The target was the permuted papain-like amidase enzyme of the YaeF/YiiX, C92 family.

Target sequence: MSVYVAFYKGRPRPGASLRERVKYLFDGTIRLLTRSPYSHCELAIPDTARPGVYFCVSASVRDGGVRGKFMALPGDRWDLLPAIDPEYLRDPSHYDRALRTLPAETVSDWLRRYQGQRYDWLGVFRFVFPFLRQSGMRWFCSEFVATVLGMDNPAQQSPQSIYQYLYGVSTK

Starting nanobody, numbered sequentially along the chain: QVQLQESGGGLVQAGGSLRLSCAASGNTDSIFLMGWYRQAPGKEREFVAAISVFGTPDYADSVKGRFTISRDNAKNTVYLQMNSLKPEDTAVYYCASGSRNYWGQGTQVTVSS

Structure prediction before any mutation:
Amino acid sequence: MSVYVAFYKGRPRPGASLRERVKYLFDGTIRLLTRSPYSHCELAIPDTARPGVYFCVSASVRDGGVRGKFMALPGDRWDLLPAIDPEYLRDPSHYDRALRTLPAETVSDWLRRYQGQRYDWLGVFRFVFPFLRQSGMRWFCSEFVATVLGMDNPAQQSPQSIYQYLYGVSTK
Amino acid sequence: QVQLQESGGGLVQAGGSLRLSCAASGNTDSIFLMGWYRQAPGKEREFVAAISVFGTPDYADSVKGRFTISRDNAKNTVYLQMNSLKPEDTAVYYCASGSRNYWGQGTQVTVSS
Repeated sequence: MSVYVAFYKGRPRPGASLRERVKYLFDGTIRLLTRSPYSHCELAIPDTARPGVYFCVSASVRDGGVRGKFMALPGDRWDLLPAIDPEYLRDPSHYDRALRTLPAETVSDWLRRYQGQRYDWLGVFRFVFPFLRQSGMRWFCSEFVATVLGMDNPAQQSPQSIYQYLYGVSTK
Repeated sequence: QVQLQESGGGLVQAGGSLRLSCAASGNTDSIFLMGWYRQAPGKEREFVAAISVFGTPDYADSVKGRFTISRDNAKNTVYLQMNSLKPEDTAVYYCASGSRNYWGQGTQVTVSS
């Protein structure tokens, strides 16, 4: 079974509530500051008994922090890439160069450890001011995903930079 | 490999309650997502409820408010508490792992009017 990173590219729909409009502005700020169509990302574990349904794990502005939940991920609003296992990257020959994704257990271990930690609203400003210290008690979505993927400097990663990293690794 | 064993099915009158159990054994790495599905005669199998290893549930609309899914991770067992049962709930109920597409053999639930 493969684990994915899902990248949100959805646009606001007409008739959105005030709360939804505020979150759309936050999404737009992320897209502007990172020069990307992606404003959010999730680790996504497929539910193989329900095609198109995933158990998703991330720090979510909508949900106020680190959590897991079942979500449909329609392709008009999400792009998916394999969540490449860092163990594979360290020694591809051990795996006969067959591309491997994170075990679902690894995703669950990170969720178990950090579930309920709050969303880092200020984390978006680290893309502009890289000297800002990461809060140990708060998470930005790409910071969480990059940490689980074992990427360098997770607090400096954006949804776009994770996308480019995974795309580059998967095409080598 | 995971082996799934359902229990708790039976005959019950409308308005009654029943509790299904599904014990998982073997390589438990594949029990991250667990669920209940049902198939009535002449119908396609349908989703009833799912639960993550953290206890996060998901329900079909037809059973929300009547059924409760839960799990005991120490025992690798998933439960389905079915309340306010209706004749249309009559089906074979299957336990499944959503992680690896493993299925139990099913347990019959019959709700008489």

All structures and binding outcomes described here were computed rather than measured.

## Step 1: D58W

After D58W, the binder was predicted to bind far more loosely. In CDR2, D58 had formed a salt bridge with target R50 and rested against target F70. Tryptophan removed the negative charge and added a bulky ring, either of which could have disrupted that arrangement. The variant had no reliable pose, and the starting design remained the parent sequence.

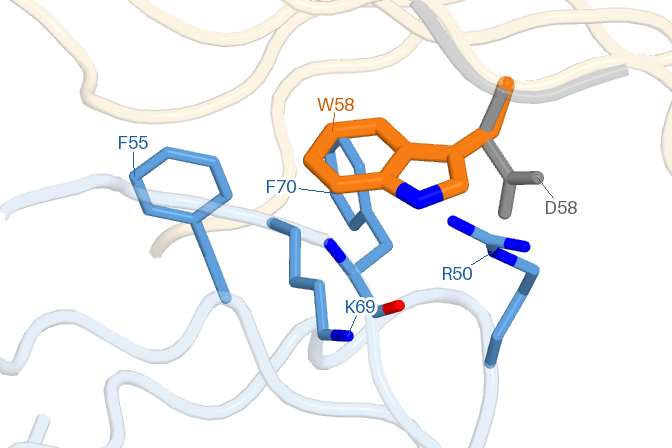
D58W overlaid on the earlier pose near target R50 and F70, with the old side chain gray, the new one orange and target residues blue. Each close-up shows one of several predicted models, with close polar atoms joined by dashes; the discussion ignores those that don't recur across predictions.

## Step 2: A50F

For predicted binding, A50F was strongly detrimental. The binder's A50, also in CDR2, had set its methyl group against target F70. Two aromatic rings can pack well together, but only given room, and this site probably had too little. No convincing complex emerged, and alanine stayed.

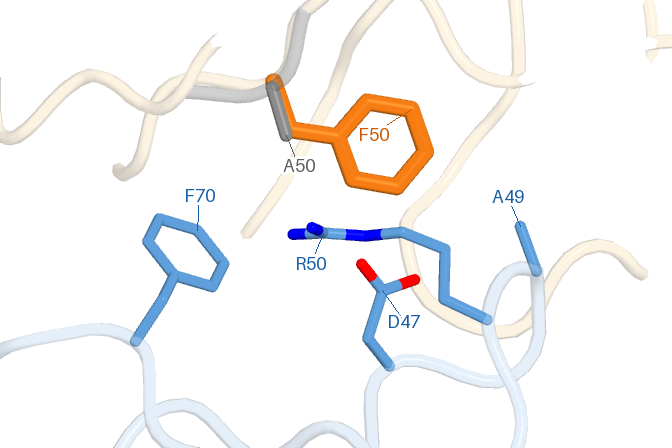
A50F overlaid on the earlier pose, near target D47, R50 and F70.

## Step 3: D29S

The D29S swap seemed to do nothing for predicted binding. In CDR1, D29 had placed a negative charge near the likewise negative target E105. Serine removed that pairing and only grazed E105, while binder S52 lost its contact with target F70. Any relief from repulsion was apparently small or offset, and the swap was not kept.

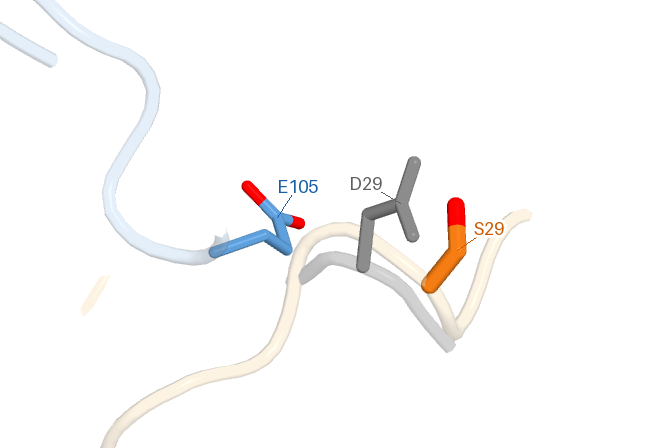
D29S beside target E105.

## Step 4: V53I

The binder with V53I was predicted to outbind the parent sequence. This CDR2 residue only brushed target S108, whether it was valine or the slightly larger isoleucine, so the contacts did not explain the gain. The variant became the new parent sequence.

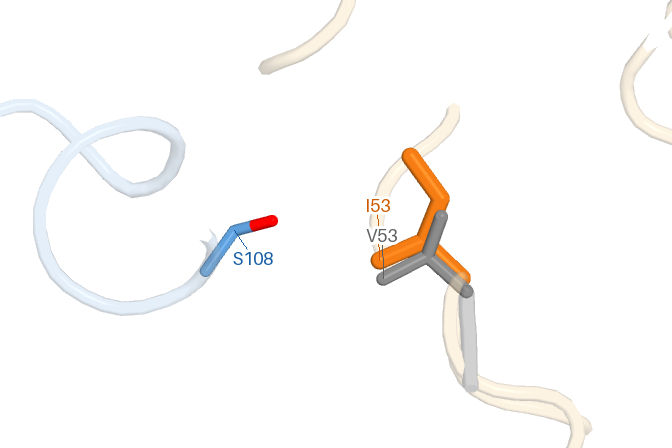
V53I beside target S108.

## Step 5: A50W

Of the parent sequence and the A50W variant, the better predicted binder was the parent, by a wide margin. Tryptophan put an even larger ring than phenylalanine where alanine had met target F70, and again no dependable pose was found. This strengthened the inference that space was tight at binder position 50.

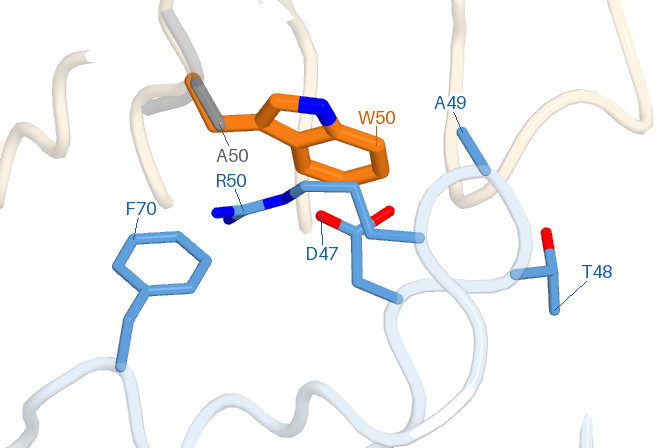
A50W overlaid on the earlier pose, near target D47, A49, R50 and F70.

## Step 6: F32I and S97T

After F32I and S97T, the binder was expected to bind more loosely. In CDR1, the F32 ring had spanned target I45, F55, A104 and S108, whereas isoleucine reached only A104. In CDR3, S97 had skimmed target T48, and threonine skimmed A49 as well. Binder S30 also gained packing and a hydrogen bond with target E105.

The lost packing at position 32 may have contributed, but neither swap was tested alone. Both were dropped.

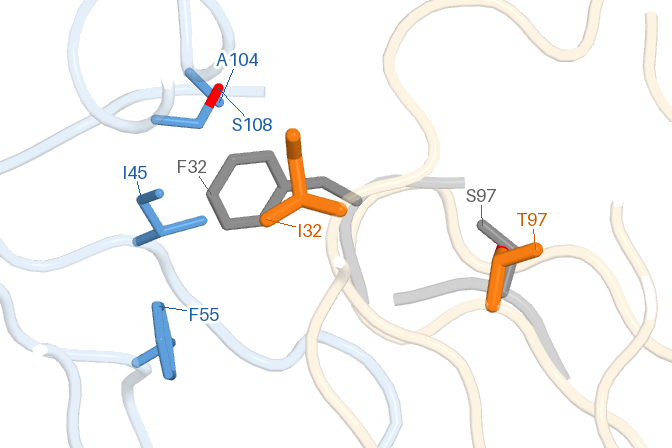
The F32I and S97T variant, with target I45, F55, A104 and S108.

## Step 7: L33I and F54L

Together, L33I and F54L were beneficial for predicted binding. In CDR1, L33 had lain against target D47, F55 and F70, and isoleucine retained D47 and F70. In CDR2, F54 had contacted target F55 and the helix residues S108, L111 and R112, and leucine retained the helix contacts.

Both positions thus stayed hydrophobic while giving up target F55. The new shapes may have fitted more comfortably, but the contacts offered no clear explanation, and neither swap could be credited alone. Both joined I53 in the parent sequence.

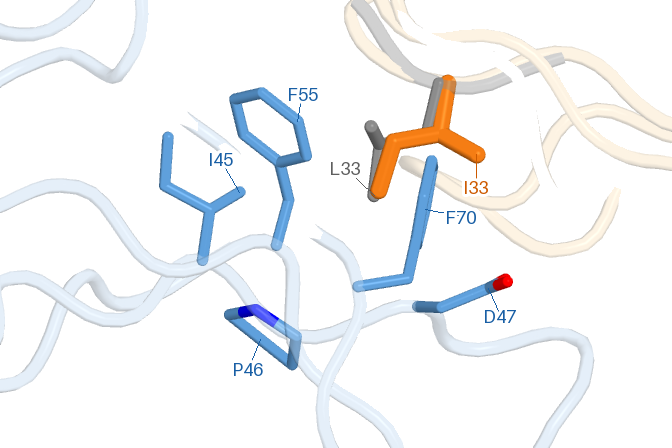
L33I among target I45, P46, D47, F55 and F70.

## Step 8: D58W on the updated parent

The D58W swap again seemed to hurt predicted binding severely. D58 had still been paired with target R50 and packed against F70, and tryptophan again left the model without a trustworthy pose. The changes elsewhere had not made this position more tolerant, so aspartate stayed.

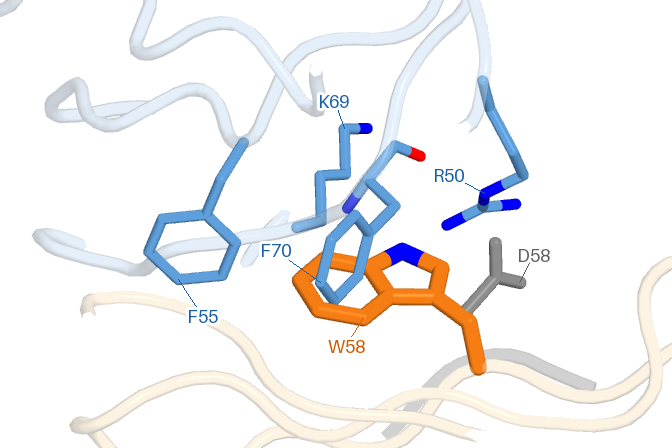
D58W overlaid on the parent's pose, near target R50, F55, K69 and F70.

## Step 9: A50D

The binder with A50D was predicted to fall far short of the parent sequence, and it had no credible pose. Aspartate is much smaller than the rings tried here, but it is still larger than alanine, and burying its charge against target F70 would be costly. Taken together, the swaps suggested that binder position 50 needed to be small, and probably nonpolar.

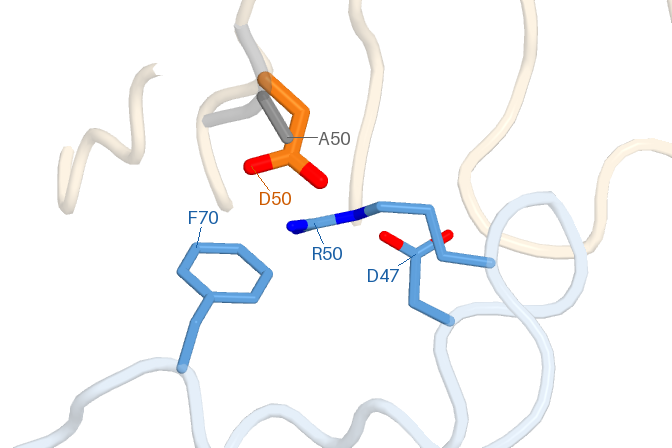
A50D overlaid on the parent's pose, near target D47, R50 and F70.

## Step 10: I53V

Between the parent sequence and the I53V variant, neither was the better predicted binder. Valine, like isoleucine, made only glancing contact with target S108. This swap reversed step 4 without a clear loss, so the benefit of isoleucine was either modest or dependent on its neighbours, which had since changed. I53 was retained.

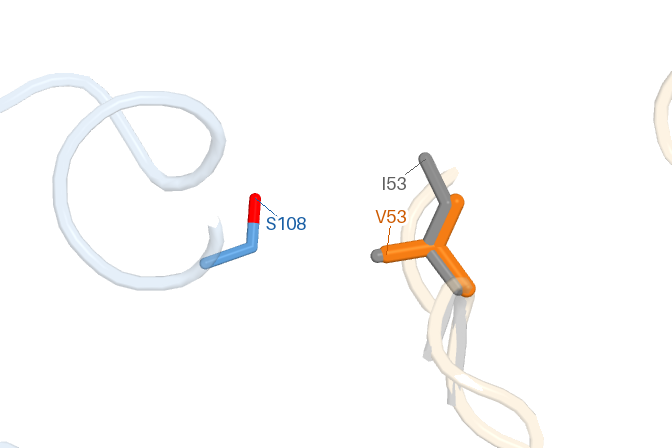
I53V beside target S108.

## Step 11: S52T and D58N

After S52T and D58N, the binder was predicted to bind much more loosely. In CDR2, S52 had sat against target F55 and F70, and threonine added a methyl group there. Asparagine kept roughly the shape of D58 but lacked the charge for a salt bridge with target R50. With no reliable pose, this step alone could not separate crowding from lost charge. Neither swap was kept.

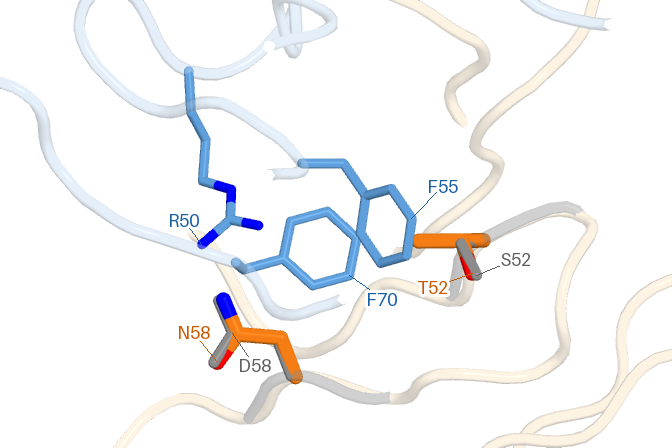
S52T and D58N overlaid on the parent's pose, near target R50, F55 and F70.

## Step 12: L54T

For predicted binding, L54T was neutral. Threonine, though smaller and more polar, packed against the same target residues as leucine: S108, L111 and R112. This mixed polar and nonpolar helix surface evidently did not require a large hydrophobic partner. Leucine stayed in the parent sequence.

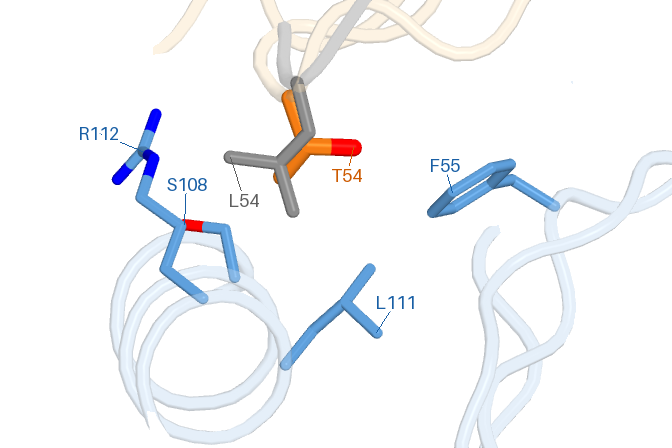
L54T near target F55, S108, L111 and R112.

## Step 13: T56D and N101D

The T56D and N101D swaps seemed to make no difference to predicted binding. At CDR2 position 56, aspartate preserved threonine's contact with target F55. In CDR3, the backbone hydrogen bond linking N101 with target T48 gave way to a faint contact, while binder S30 gained a hydrogen bond to target E105. These changes may have been minor or may have cancelled out. The pair was not carried forward.

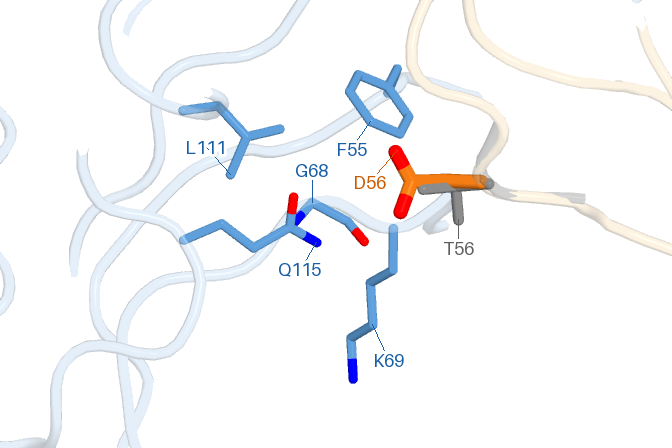
T56D near target F55, G68, K69, L111 and Q115.

## Step 14: I51P and I53L

The binder with I51P and I53L was predicted to underperform the parent sequence by far. Neither CDR2 residue had contributed much directly, with I51 just reaching target F70 and I53 just reaching S108. Proline restricts the backbone and cannot donate a backbone hydrogen bond, so it may have distorted the strand leading into the loop. That remained conjecture, since the swaps came together and gave no convincing pose. Both were discarded.

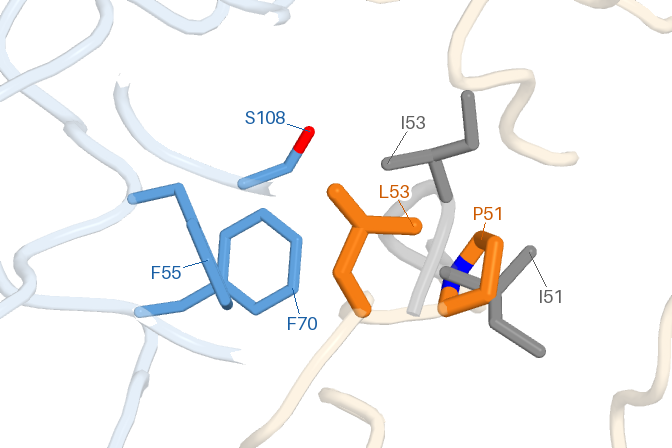
I51P and I53L overlaid on the parent's pose, near target F55, F70 and S108.

## Step 15: S52T

Of the parent sequence and the S52T variant, neither was predicted to bind better. Threonine packed against target F55 and F70 just as serine had, so there was apparently room for its methyl group. Serine stayed.

This result clarified step 11. Because S52T alone was tolerated, that large loss pointed to D58N, or to the combination. Along with D58W, it suggested that the charge facing target R50 mattered.

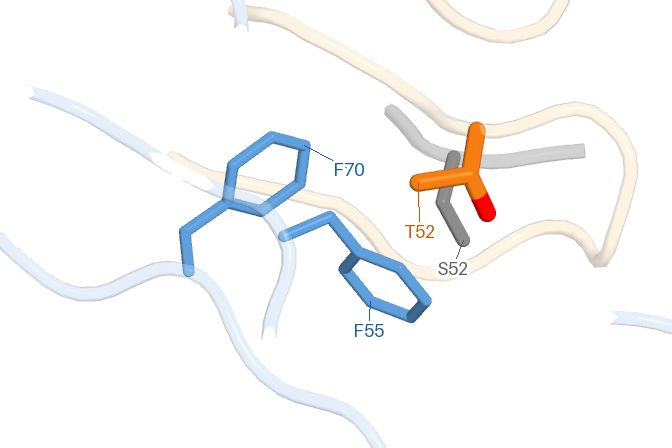
S52T against target F55 and F70.

## Step 16: T56F and N101Q

After T56F and N101Q, the binder was expected to bind more loosely. Phenylalanine kept T56's contact with target F55 and extended to G68 and L111. Glutamine lost N101's hydrogen bond with target T48 and barely reached that residue.

The same bond had vanished in step 13 without a net penalty, so its loss was not an obvious explanation, and the cause stayed unresolved. A broader contact surface did not guarantee a better prediction. Neither swap was adopted.

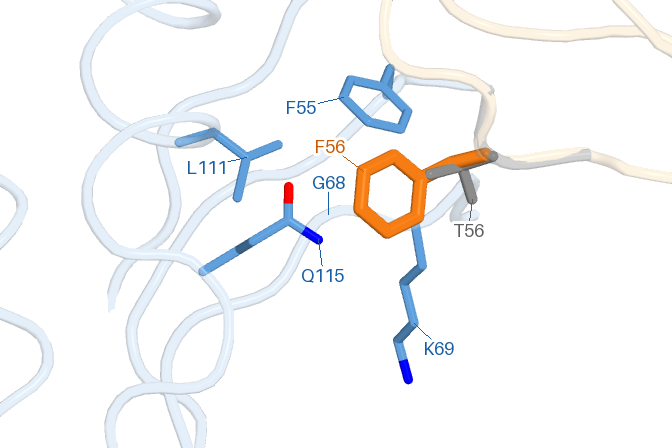
T56F near target F55, G68, K69, L111 and Q115.

## Step 17: S30G and F32D

For predicted binding, S30G with F32D was neutral. Glycine gave up S30's slight contact with target E105. Aspartate exchanged F32's packing on target I45, F55, A104 and S108 for a hydrogen bond to S108, and binder L54 lost contact with that serine.

The new bond, or glycine's flexibility, may have compensated for the missing ring. Either way, an aromatic residue at position 32 was not indispensable, which cautioned against blaming step 6 on lost packing alone. The parent sequence was unchanged.

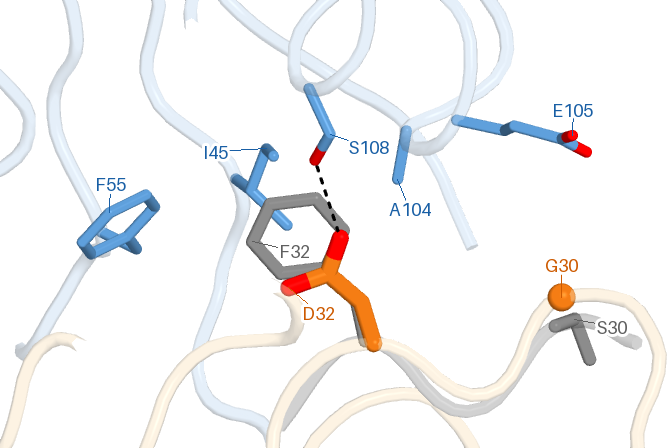
F32D and S30G near target I45, F55, A104, E105 and S108.

## Step 18: S30H

The S30H swap seemed to leave predicted binding unchanged. Where serine had only brushed target E105, histidine packed against it and formed a hydrogen bond. Such a bond may gain little if it merely replaces bonds to water. The swap was not kept.

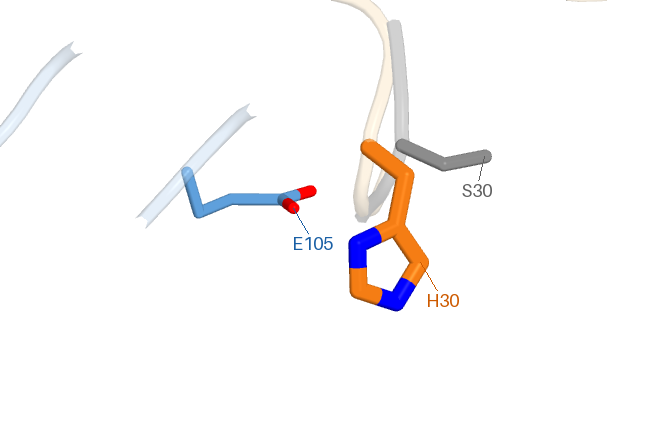
S30H beside target E105.

## What this target wanted from a binder

The best design overall came from step 7 and carried L33I, V53I and F54L. It was predicted to bind far better than the starting nanobody, although its modelled interface was only moderately confident.

Final sequence: QVQLQESGGGLVQAGGSLRLSCAASGNTDSIFIMGWYRQAPGKEREFVAAISILGTPDYADSVKGRFTISRDNAKNTVYLQMNSLKPEDTAVYYCASGSRNYWGQGTQVTVSS

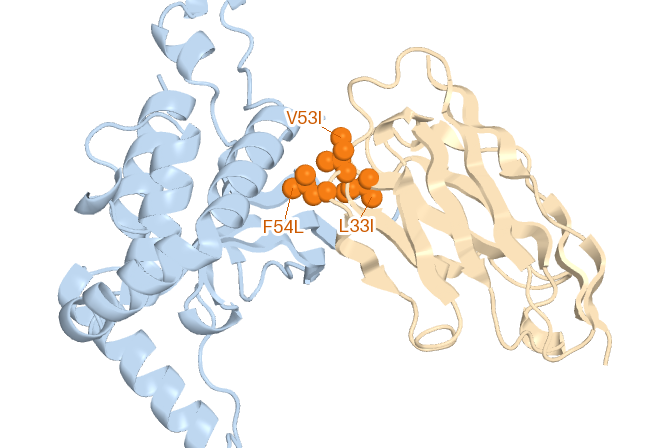
The final complex, with the target pale blue, the binder pale orange and side chains that differ from the start as orange spheres.

The predictions most strongly favored keeping a small alanine at binder position 50, against target F70, and a negatively charged aspartate at 58, paired with target R50. Around them, they favored aliphatic residues at 33 and 54, with I33 on target D47 and F70, and L54 on the helix bearing S108, L111 and R112. Threonine served equally at 54, as did serine or threonine at 52 and isoleucine or valine at 53 in the final background. F32 covered the patch around target I45 and F55, though aspartate was tolerated there alongside S30G.

Other contacts were present but never tested by a swap. Binder framework residues Y37, F47 and W103 covered target A49 and R50, the backbone of binder G98 hydrogen-bonded with target T48, and binder S99 rested on target M1.

The predictions argued against bulk or negative charge at binder position 50, against losing the charge at 58, and against I51P combined with I53L. Less strongly, they disfavored F32I with S97T and T56F with N101Q. Adjusting contacts around target E105 brought no predicted gain. Overall, they favored conservative changes in hydrophobic shape around an undisturbed A50 and D58.